User: The target is a DUF5659 domain-containing protein from the Patescibacteria group, possibly just one domain of it, and the binder is a nanobody.

Target: MFMNQEVLNVNDYFRSSDLCLVTVLSLFFPIESIDKQPSGKAFLLFRKNNEGFEDILKKYWARQLSIEPQQFFSQLKIIKARIYSEE

Starting nanobody: DVQLVESGGGLVQAGGSLRVSCAASGRTSSINIVGWFRQAPGKEREFVAAILLLYGLTYYADSVKGRFTISRDSAKNTVYLQMNSLKPEDTAVYYCAASNSLAIYRRRKEEFYDYWGQGTQVTVSS

Structure prediction before any mutation:
Amino acid sequence: MFMNQEVLNVNDYFRSSDLCLVTVLSLFFPIESIDKQPSGKAFLLFRKNNEGFEDILKKYWARQLSIEPQQFFSQLKIIKARIYSEE
Amino acid sequence: DVQLVESGGGLVQAGGSLRVSCAASGRTSSINIVGWFRQAPGKEREFVAAILLLYGLTYYADSVKGRFTISRDSAKNTVYLQMNSLKPEDTAVYYCAASNSLAIYRRRKEEFYDYWGQGTQVTVSS
Repeated sequence: MFMNQEVLNVNDYFRSSDLCLVTVLSLFFPIESIDKQPSGKAFLLFRKNNEGFEDILKKYWARQLSIEPQQFFSQLKIIKARIYSEE
Repeated sequence: DVQLVESGGGLVQAGGSLRVSCAASGRTSSINIVGWFRQAPGKEREFVAAILLLYGLTYYADSVKGRFTISRDSAKNTVYLQMNSLKPEDTAVYYCAASNSLAIYRRRKEEFYDYWGQGTQVTVSS
């Protein structure tokens, strides 16, 4: 199998630095990558073709998601550790 | 803890329909995903369908799309698999499984599920 260098299509990814949103999304979908800016600001990337991705995102903005609070908080700690405390 | 009990299996002729049920008891409020698997004699257990309970999202193996429907009755803590247009190759033990996780992309992996039922036999005669 050849290593292909593919041009990244930015339309294939949802990218956000909104900590609450990316924590919620990471409960449902795998984090594709974390893009840390020189400023220290971090963006999490998710593939848009994850099945159900658009549906979950729409429900989030419509305030129609119900997440168990200890599950959310536990995931938030994991996300913050990946961004900030694992330097 | 969580217990899952399947019911509704039986013998049905090809082209017929059958509904199997998965009743959950115990600490069911933390369950987010319920899946159905099946195992035919001499074959590995395979994914059939899954539902992301609170959001009503349903997912199917290609071999059952259009014939099977997974649904939920939240009042009874029960998930159903309605099986229509049954074929002899649908003959299997059907298992329900449940996960506390929301990670629906892992639905086809057996190790993803924390709880399993005992199975119910479905036999489709030609």

What is the site like?

Expert: It combines hydrophobic target residues, including Leu27, Phe28, Phe29 and Ile56, with charged Glu51, Asp55 and Lys59 and a loop carrying Ser66. The nanobody meets it through CDR2 and CDR3. Every structure here, like every gain, loss or tie, is computed rather than measured. Numbering runs sequentially along each chain, without an antibody scheme.

User: Call the best design so far the parent. What does L54G/Y55S/A103R/R107L do to the starting nanobody?

Expert: In CDR2, Leu54 grazes target Ser66, while Tyr55 lies against target Phe28, Lys59 and Leu65 and hydrogen-bonds to the Ser66 backbone. In CDR3, Ala103 shares a backbone hydrogen bond with target Leu27, and Arg107 forms a salt bridge with target Glu51.

The candidate shows a predicted gain and becomes the parent. Gly54 bonds backbone to backbone with target Ser66, and Ser55 makes a backbone hydrogen bond to target Lys59. Arg103 only brushes the target and Leu107 has no steady contact, but binder Arg108 now pairs with Glu51. Smaller side chains may let CDR2 settle closer, though no substitution is isolated.

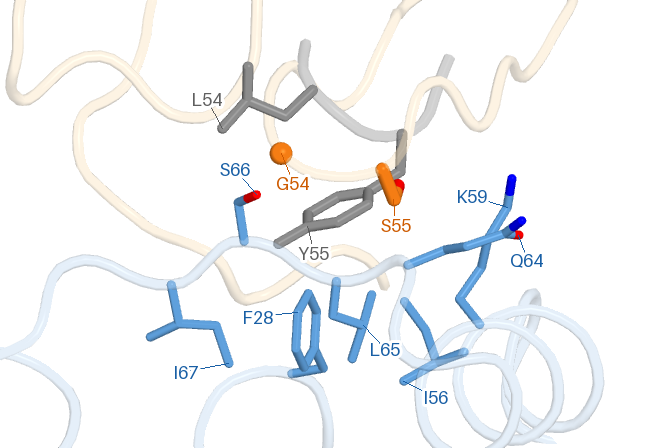
Y55S and L54G near target Phe28, Lys59 and Ser66, with old side chains gray, new ones orange and target residues blue. Each close-up shows one of several predicted models, with close polar atoms joined by dashes; the text goes by what most predictions agree on, which may be fewer bonds.

User: What about S55E/R108H?

Expert: Ser55 makes that bond to target Lys59, and Arg108 holds the salt bridge to target Glu51. Predicted affinity is far lower, so the parent stays. No reliable pose emerges, but mostly neutral histidine would probably be a poor partner for Glu51.

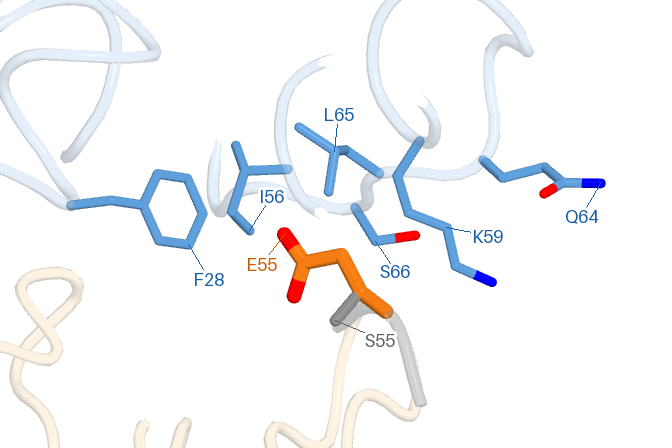
S55E overlaid on the parent's pose, near target Lys59, Leu65 and Ser66.

User: How does N32R/I104R fare?

Expert: Asn32 in CDR1 skims target Gln71, while Ile104 in CDR3 rests on target Phe29 and shares a backbone hydrogen bond with Phe28. The pair brings a large predicted loss, with no dependable placement. A charge among those aromatic rings is a plausible cause, although Arg32 could contribute.

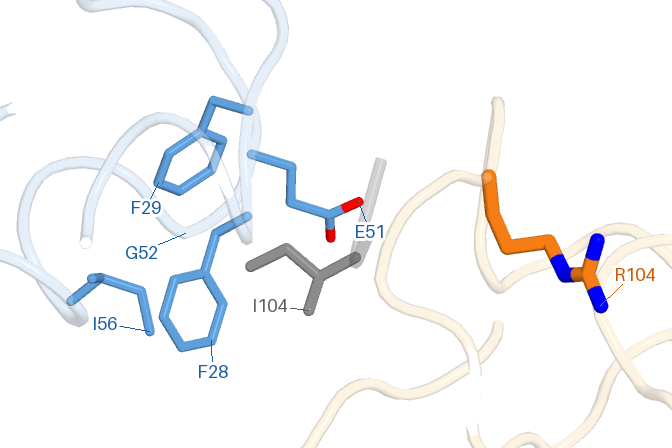
I104R overlaid on the parent's pose, near target Phe28, Phe29 and Ile56.

User: And L52S/L102I/R103S/R108K?

Expert: Binder Leu52 lightly touches target Phe28 and Ile56, and Leu102 sits against target Leu27, Phe28 and Gln71. Arg103 brushes target Leu27 and Phe28, and Arg108 pairs with Glu51. This candidate comes out far behind in the prediction. Its contacts are uncertain, but altering both leucines may spoil the hydrophobic cover over Phe28.

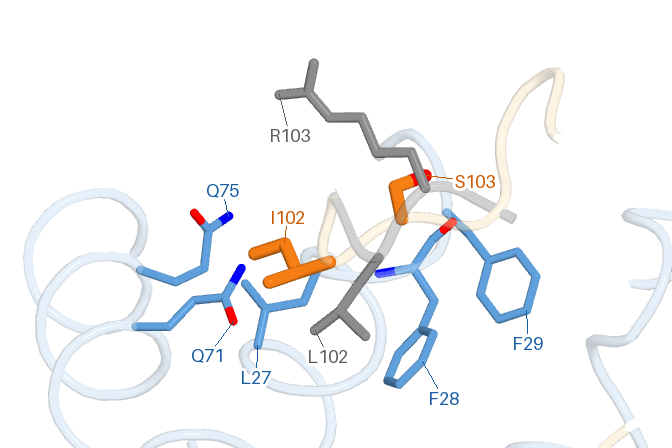
L102I and R103S overlaid on the parent's pose, near target Leu27, Phe28 and Gln71.

User: What happens with S99A/R106K?

Expert: Neither Ser99 nor Arg106, both in CDR3, touches the target steadily. The substitutions are predicted to improve binding and are carried forward. The new residues make no steady contact either, so the interface does not explain the result.

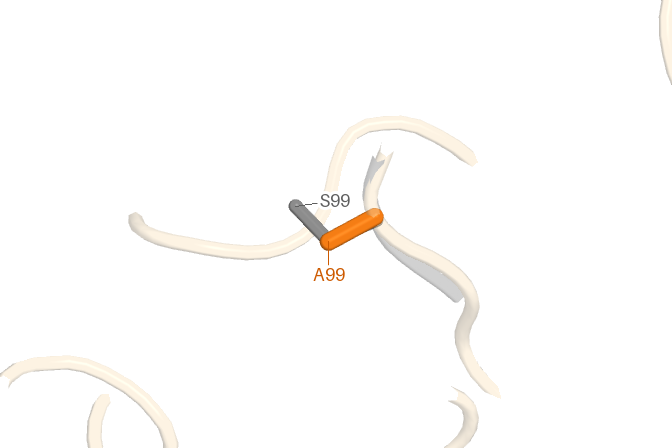
S99A, with no target residue close enough to draw.

User: What does L52Y do?

Expert: Leu52 in CDR2 is in marginal contact with target Phe28 and Ile56. Tyrosine is predicted to impair binding severely, and leucine stays. There is no trustworthy pose to inspect, but this hydrophobic spot may have trouble accommodating a ring tipped with a polar hydroxyl.

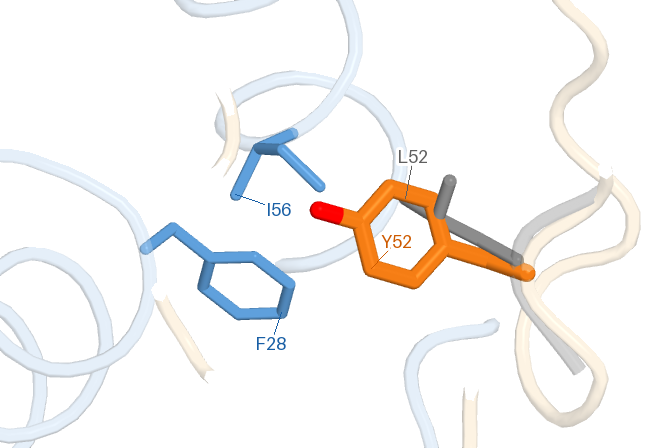
L52Y overlaid on the parent's pose, beside target Phe28 and Ile56.

User: And G56D?

Expert: Gly56 in CDR2 has no stable target contact. Predicted affinity is higher with aspartate, making this candidate the parent. Asp56 has no stable contact itself, but binder Leu52 now rests on target Phe28, binder Tyr59 hydrogen-bonds to target Asp55, and Arg103 bonds to the target's Phe29 backbone. Binder Leu57 loses contact with target Ile56. The effect seems indirect, perhaps because replacing flexible glycine restricts the loop's shape.

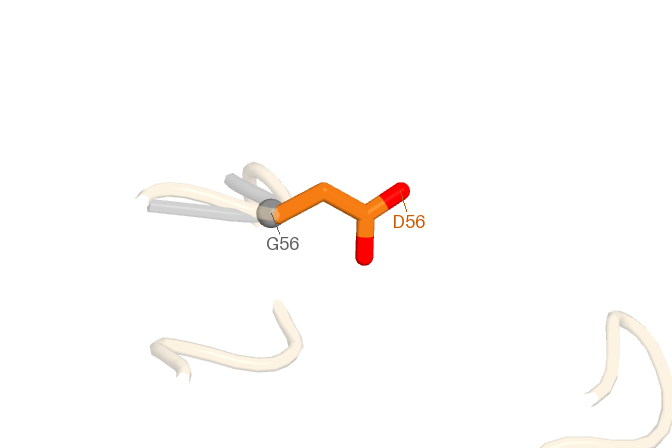
G56D, with no target residue near enough to show.

User: How about S55R/L57K/Y59T/R108K?

Expert: Binder Ser55 engages target Lys59, and Leu57 lies along target Asp55 and Lys59. Binder Tyr59 covers target Glu51 and Gly52 while bonding to Asp55, and Arg108 bridges to Glu51. The predicted loss is large, and the pose is unresolved. New positive charges near target Lys59 and removal of the tyrosine ring could both be responsible.

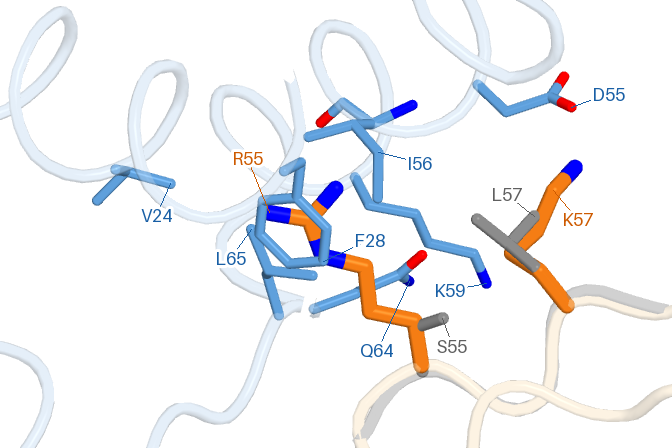
S55R and L57K overlaid on the parent's pose, near target Asp55, Ile56 and Lys59.

User: What comes of G54Y/S55L/L57D/Y105R?

Expert: Gly54 bonds to target Ser66, Ser55 and Leu57 meet target Lys59, and Leu57 also touches target Asp55. Tyr105 in CDR3 spans target Phe28, Phe29, Pro30 and Asn50. The prediction puts this candidate far behind, without a convincing pose. Asp57 might repel target Asp55, and arginine may replace the Tyr105 ring poorly, but these effects cannot be separated.

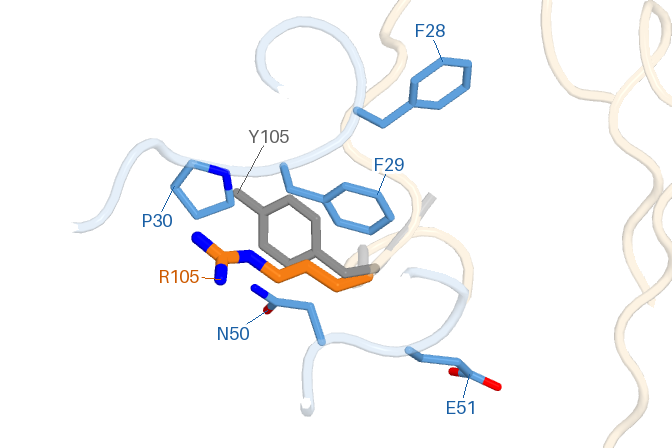
Y105R overlaid on the parent's pose, near target Phe28, Phe29, Pro30 and Asn50.

User: And Y105L alone?

Expert: Tyr105 covers that same target patch, Phe28 through Pro30 plus Asn50. With leucine, predicted affinity is much lower. The modelled pose shifts, placing Leu105 against target Ile67 and Gln71. Binder Tyr59 loses target Gly52 and Asp55, and Ile104 loses target Ile56. Hydrophobicity alone seems insufficient here; the flat ring may help set the nanobody's position.

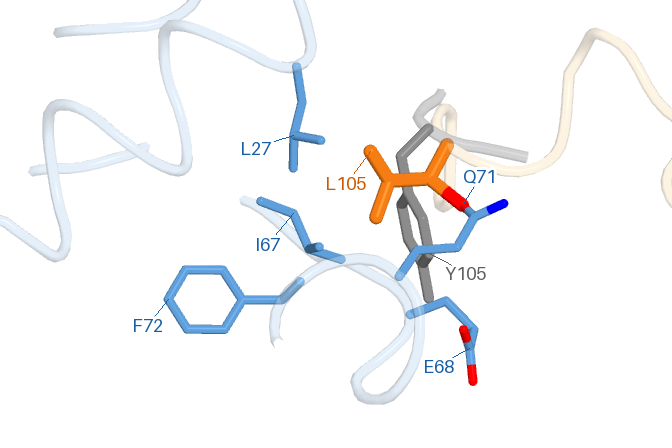
Y105L with the parent overlaid on the new pose, near target Ile67 and Gln71.

User: What about I104L?

Expert: Ile104 nestles among target Phe28, Phe29, Gly52 and Ile56. The substitution gives a predicted loss. Leucine keeps those neighbours, meeting Phe28 through a backbone hydrogen bond, but Arg103 loses its bond to target Phe29 and Tyr105 loses target Asn50. Moving the side chain's branch point may disturb the adjacent CDR3 residues.

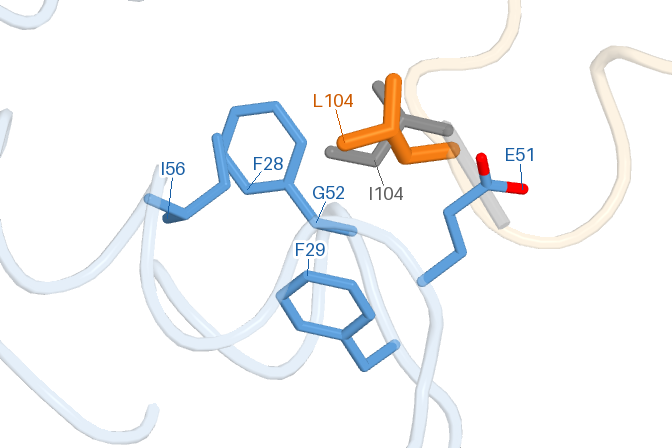
I104L among target Phe28, Phe29, Gly52 and Ile56.

User: How does L102R compare with the parent?

Expert: Leu102 lies against target Leu27, Phe28 and Gln71. Arginine is predicted to impair binding greatly, and no clear pose remains. This largely nonpolar patch probably offers little compensation for stripping water from a charged group.

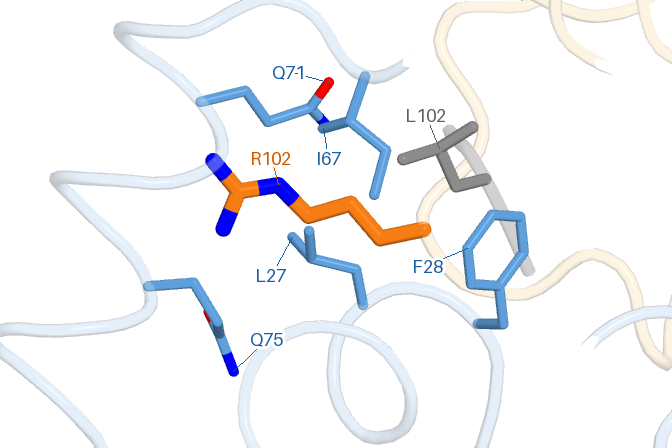
L102R overlaid on the parent's pose, near target Leu27, Phe28 and Gln71.

User: And N32K/L52F/N100T/I104L?

Expert: Asn32 grazes target Gln71, Leu52 rests on target Phe28, Asn100 has no steady contact, and Ile104 sits among target Phe28, Phe29, Gly52 and Ile56. Predicted affinity is about unchanged, so the parent is retained.

Binder Phe52 reaches target Phe28, Ile56 and Leu65, while the other three keep similar contacts. Binder Ser55 loses its hydrogen bond to target Lys59. Broader packing by phenylalanine might offset the cost of I104L. Its acceptance in this combination also suggests that tyrosine's difficulty here is the hydroxyl.

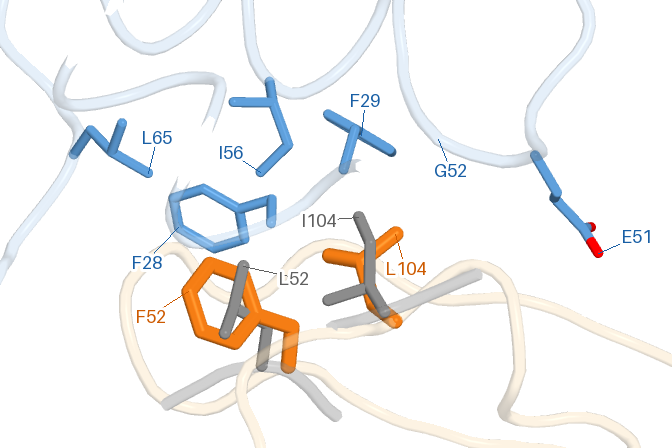
I104L and L52F near target Phe28, Phe29, Ile56 and Leu65.

User: What does R103I/I104G do?

Expert: Arg103 bonds to the target's Phe29 backbone, and Ile104 fills the space by target Phe28, Phe29, Gly52 and Ile56. A large predicted loss follows, with the placement uncertain. Glycine would leave that space empty and isoleucine cannot form side-chain hydrogen bonds, so either could matter.

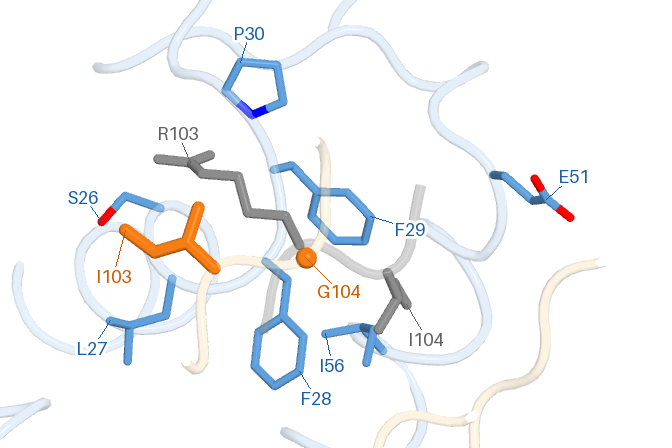
R103I and I104G near target Phe28, Phe29 and Ile56.

User: How about G54L/Y105I?

Expert: Gly54 shares its backbone bond with target Ser66, and Tyr105 covers target Phe28, Phe29, Pro30 and Asn50. The candidate comes out far behind in the prediction. Leu54 touches target Ser66 and Ile67 without that bond, while Ile105 keeps all its neighbours except Phe28. Binder Leu52 also loses Phe28, and Ser55 stops packing against target Lys59. Both loops seem less well seated.

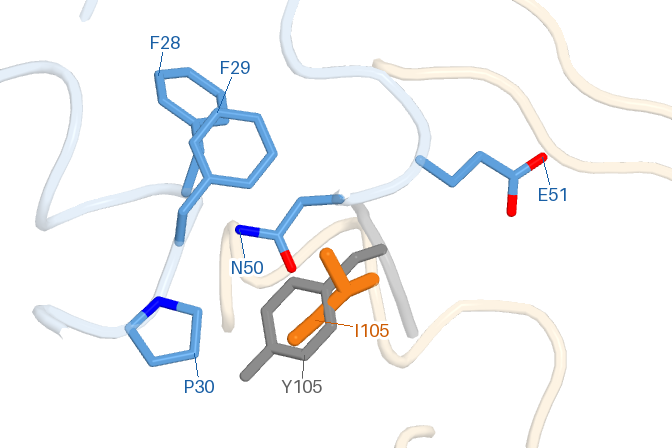
Y105I near target Phe28, Phe29, Pro30 and Asn50.

User: And L57W/R108N?

Expert: Leu57 lies along target Asp55 and Lys59, and Arg108 pairs with target Glu51. Predicted affinity is much lower, with no reliable model of the contacts. Asparagine cannot preserve the salt bridge, and tryptophan may crowd the target helix.

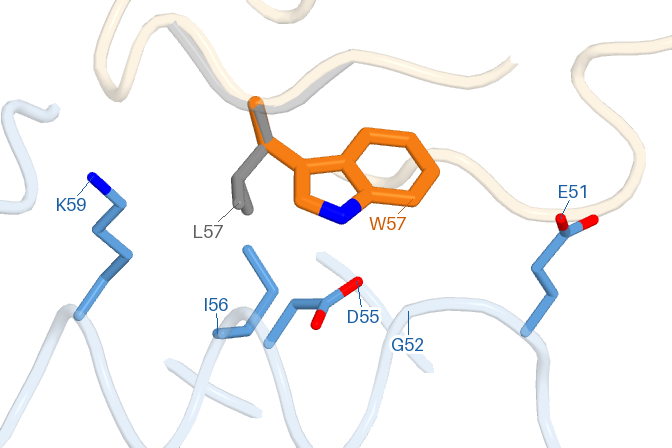
L57W overlaid on the parent's pose, near target Asp55, Ile56 and Lys59.

User: What happens with G54L/Y105H?

Expert: Again, Gly54 bonds to target Ser66, and Tyr105 spans target Phe28 through Pro30 and Asn50. The pair is predicted to impair binding. Leu54 again trades the bond for contact with target Ser66 and Ile67, and Ser55 loses its packing on target Lys59. His105 rests on target Phe29 and Pro30 and hydrogen-bonds to the Phe28 backbone. The predicted loss is smaller than with G54L/Y105I, suggesting that a flat ring suits position 105 better than a branched chain.

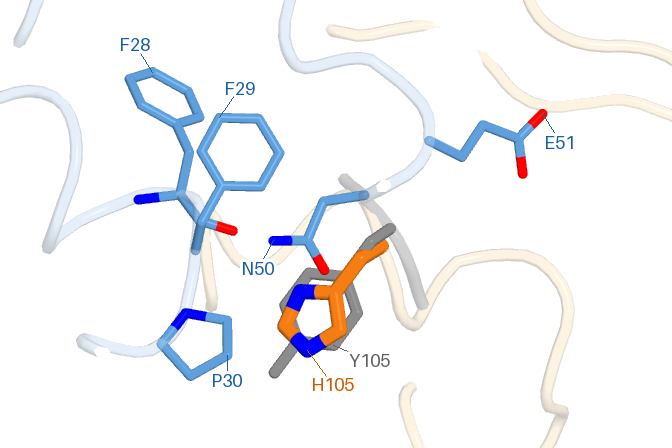
Y105H near target Phe28, Phe29 and Pro30.

User: What about G54Y/L57Y/Y59K/Y105N?

Expert: Gly54 bonds to target Ser66, and Leu57 meets target Asp55 and Lys59. Binder Tyr59 engages target Glu51, Gly52 and Asp55, while Tyr105 covers the patch around target Phe29. The result is a large predicted loss.

Tyr54 only skims Ser66, and Tyr57 lies on target Gly52 and Asp55. The binder's new Lys59 forms a salt bridge with target Glu51, and Asn105 hydrogen-bonds to target Asn50. These polar contacts apparently cannot make up for the lost aromatic packing and backbone bond.

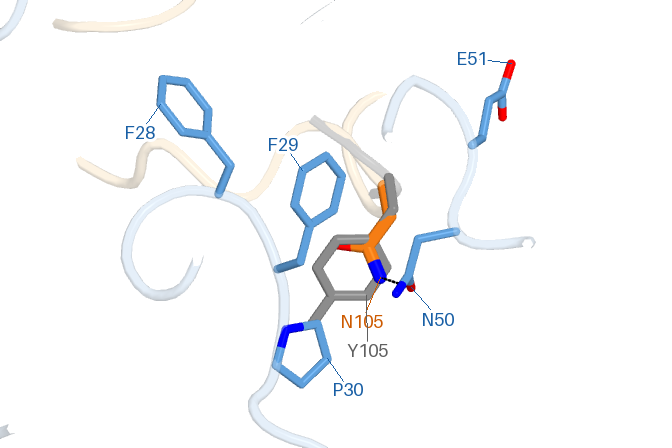
Y105N near target Phe29, Pro30 and Asn50.

User: Which design is best overall?

Expert: It is the candidate carrying L54G/Y55S/G56D/S99A/A103R/R106K/R107L. It comes out far ahead of the start in the prediction, and its interface is modelled with confidence.

Final nanobody: DVQLVESGGGLVQAGGSLRVSCAASGRTSSINIVGWFRQAPGKEREFVAAILLGSDLTYYADSVKGRFTISRDSAKNTVYLQMNSLKPEDTAVYYCAAANSLRIYKLRKEEFYDYWGQGTQVTVSS

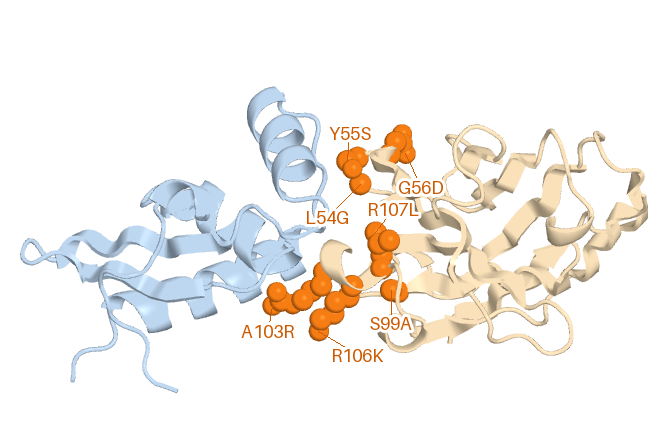
The whole final complex, with the target pale blue, the binder pale orange and side chains that differ from the start as orange spheres.

User: What does this target want from a binder?

Expert: The predictions favor hydrophobic cover over target Leu27 through Pro30, supplied by binder Leu52, Leu102, Ile104 and Tyr105. They prefer isoleucine to leucine at 104 and a ring at 105, with tyrosine the best tried. Position 52 appears to need a nonpolar side chain, with phenylalanine tolerated in one combination.

Around that core, they favor small Gly54 and Ser55 for backbone bonds to target Ser66 and Lys59, binder Leu57 and Tyr59 against target Asp55, and Arg108 opposite target Glu51, though those preferences rest on combined substitutions. Binder Asp56 seems to help indirectly.

They argue against tyrosine at 52, arginine at 102 and leucine at 105. Less directly, they also disfavor charge or glycine at 104, bulk at 54, and giving up aromatic packing for new polar contacts.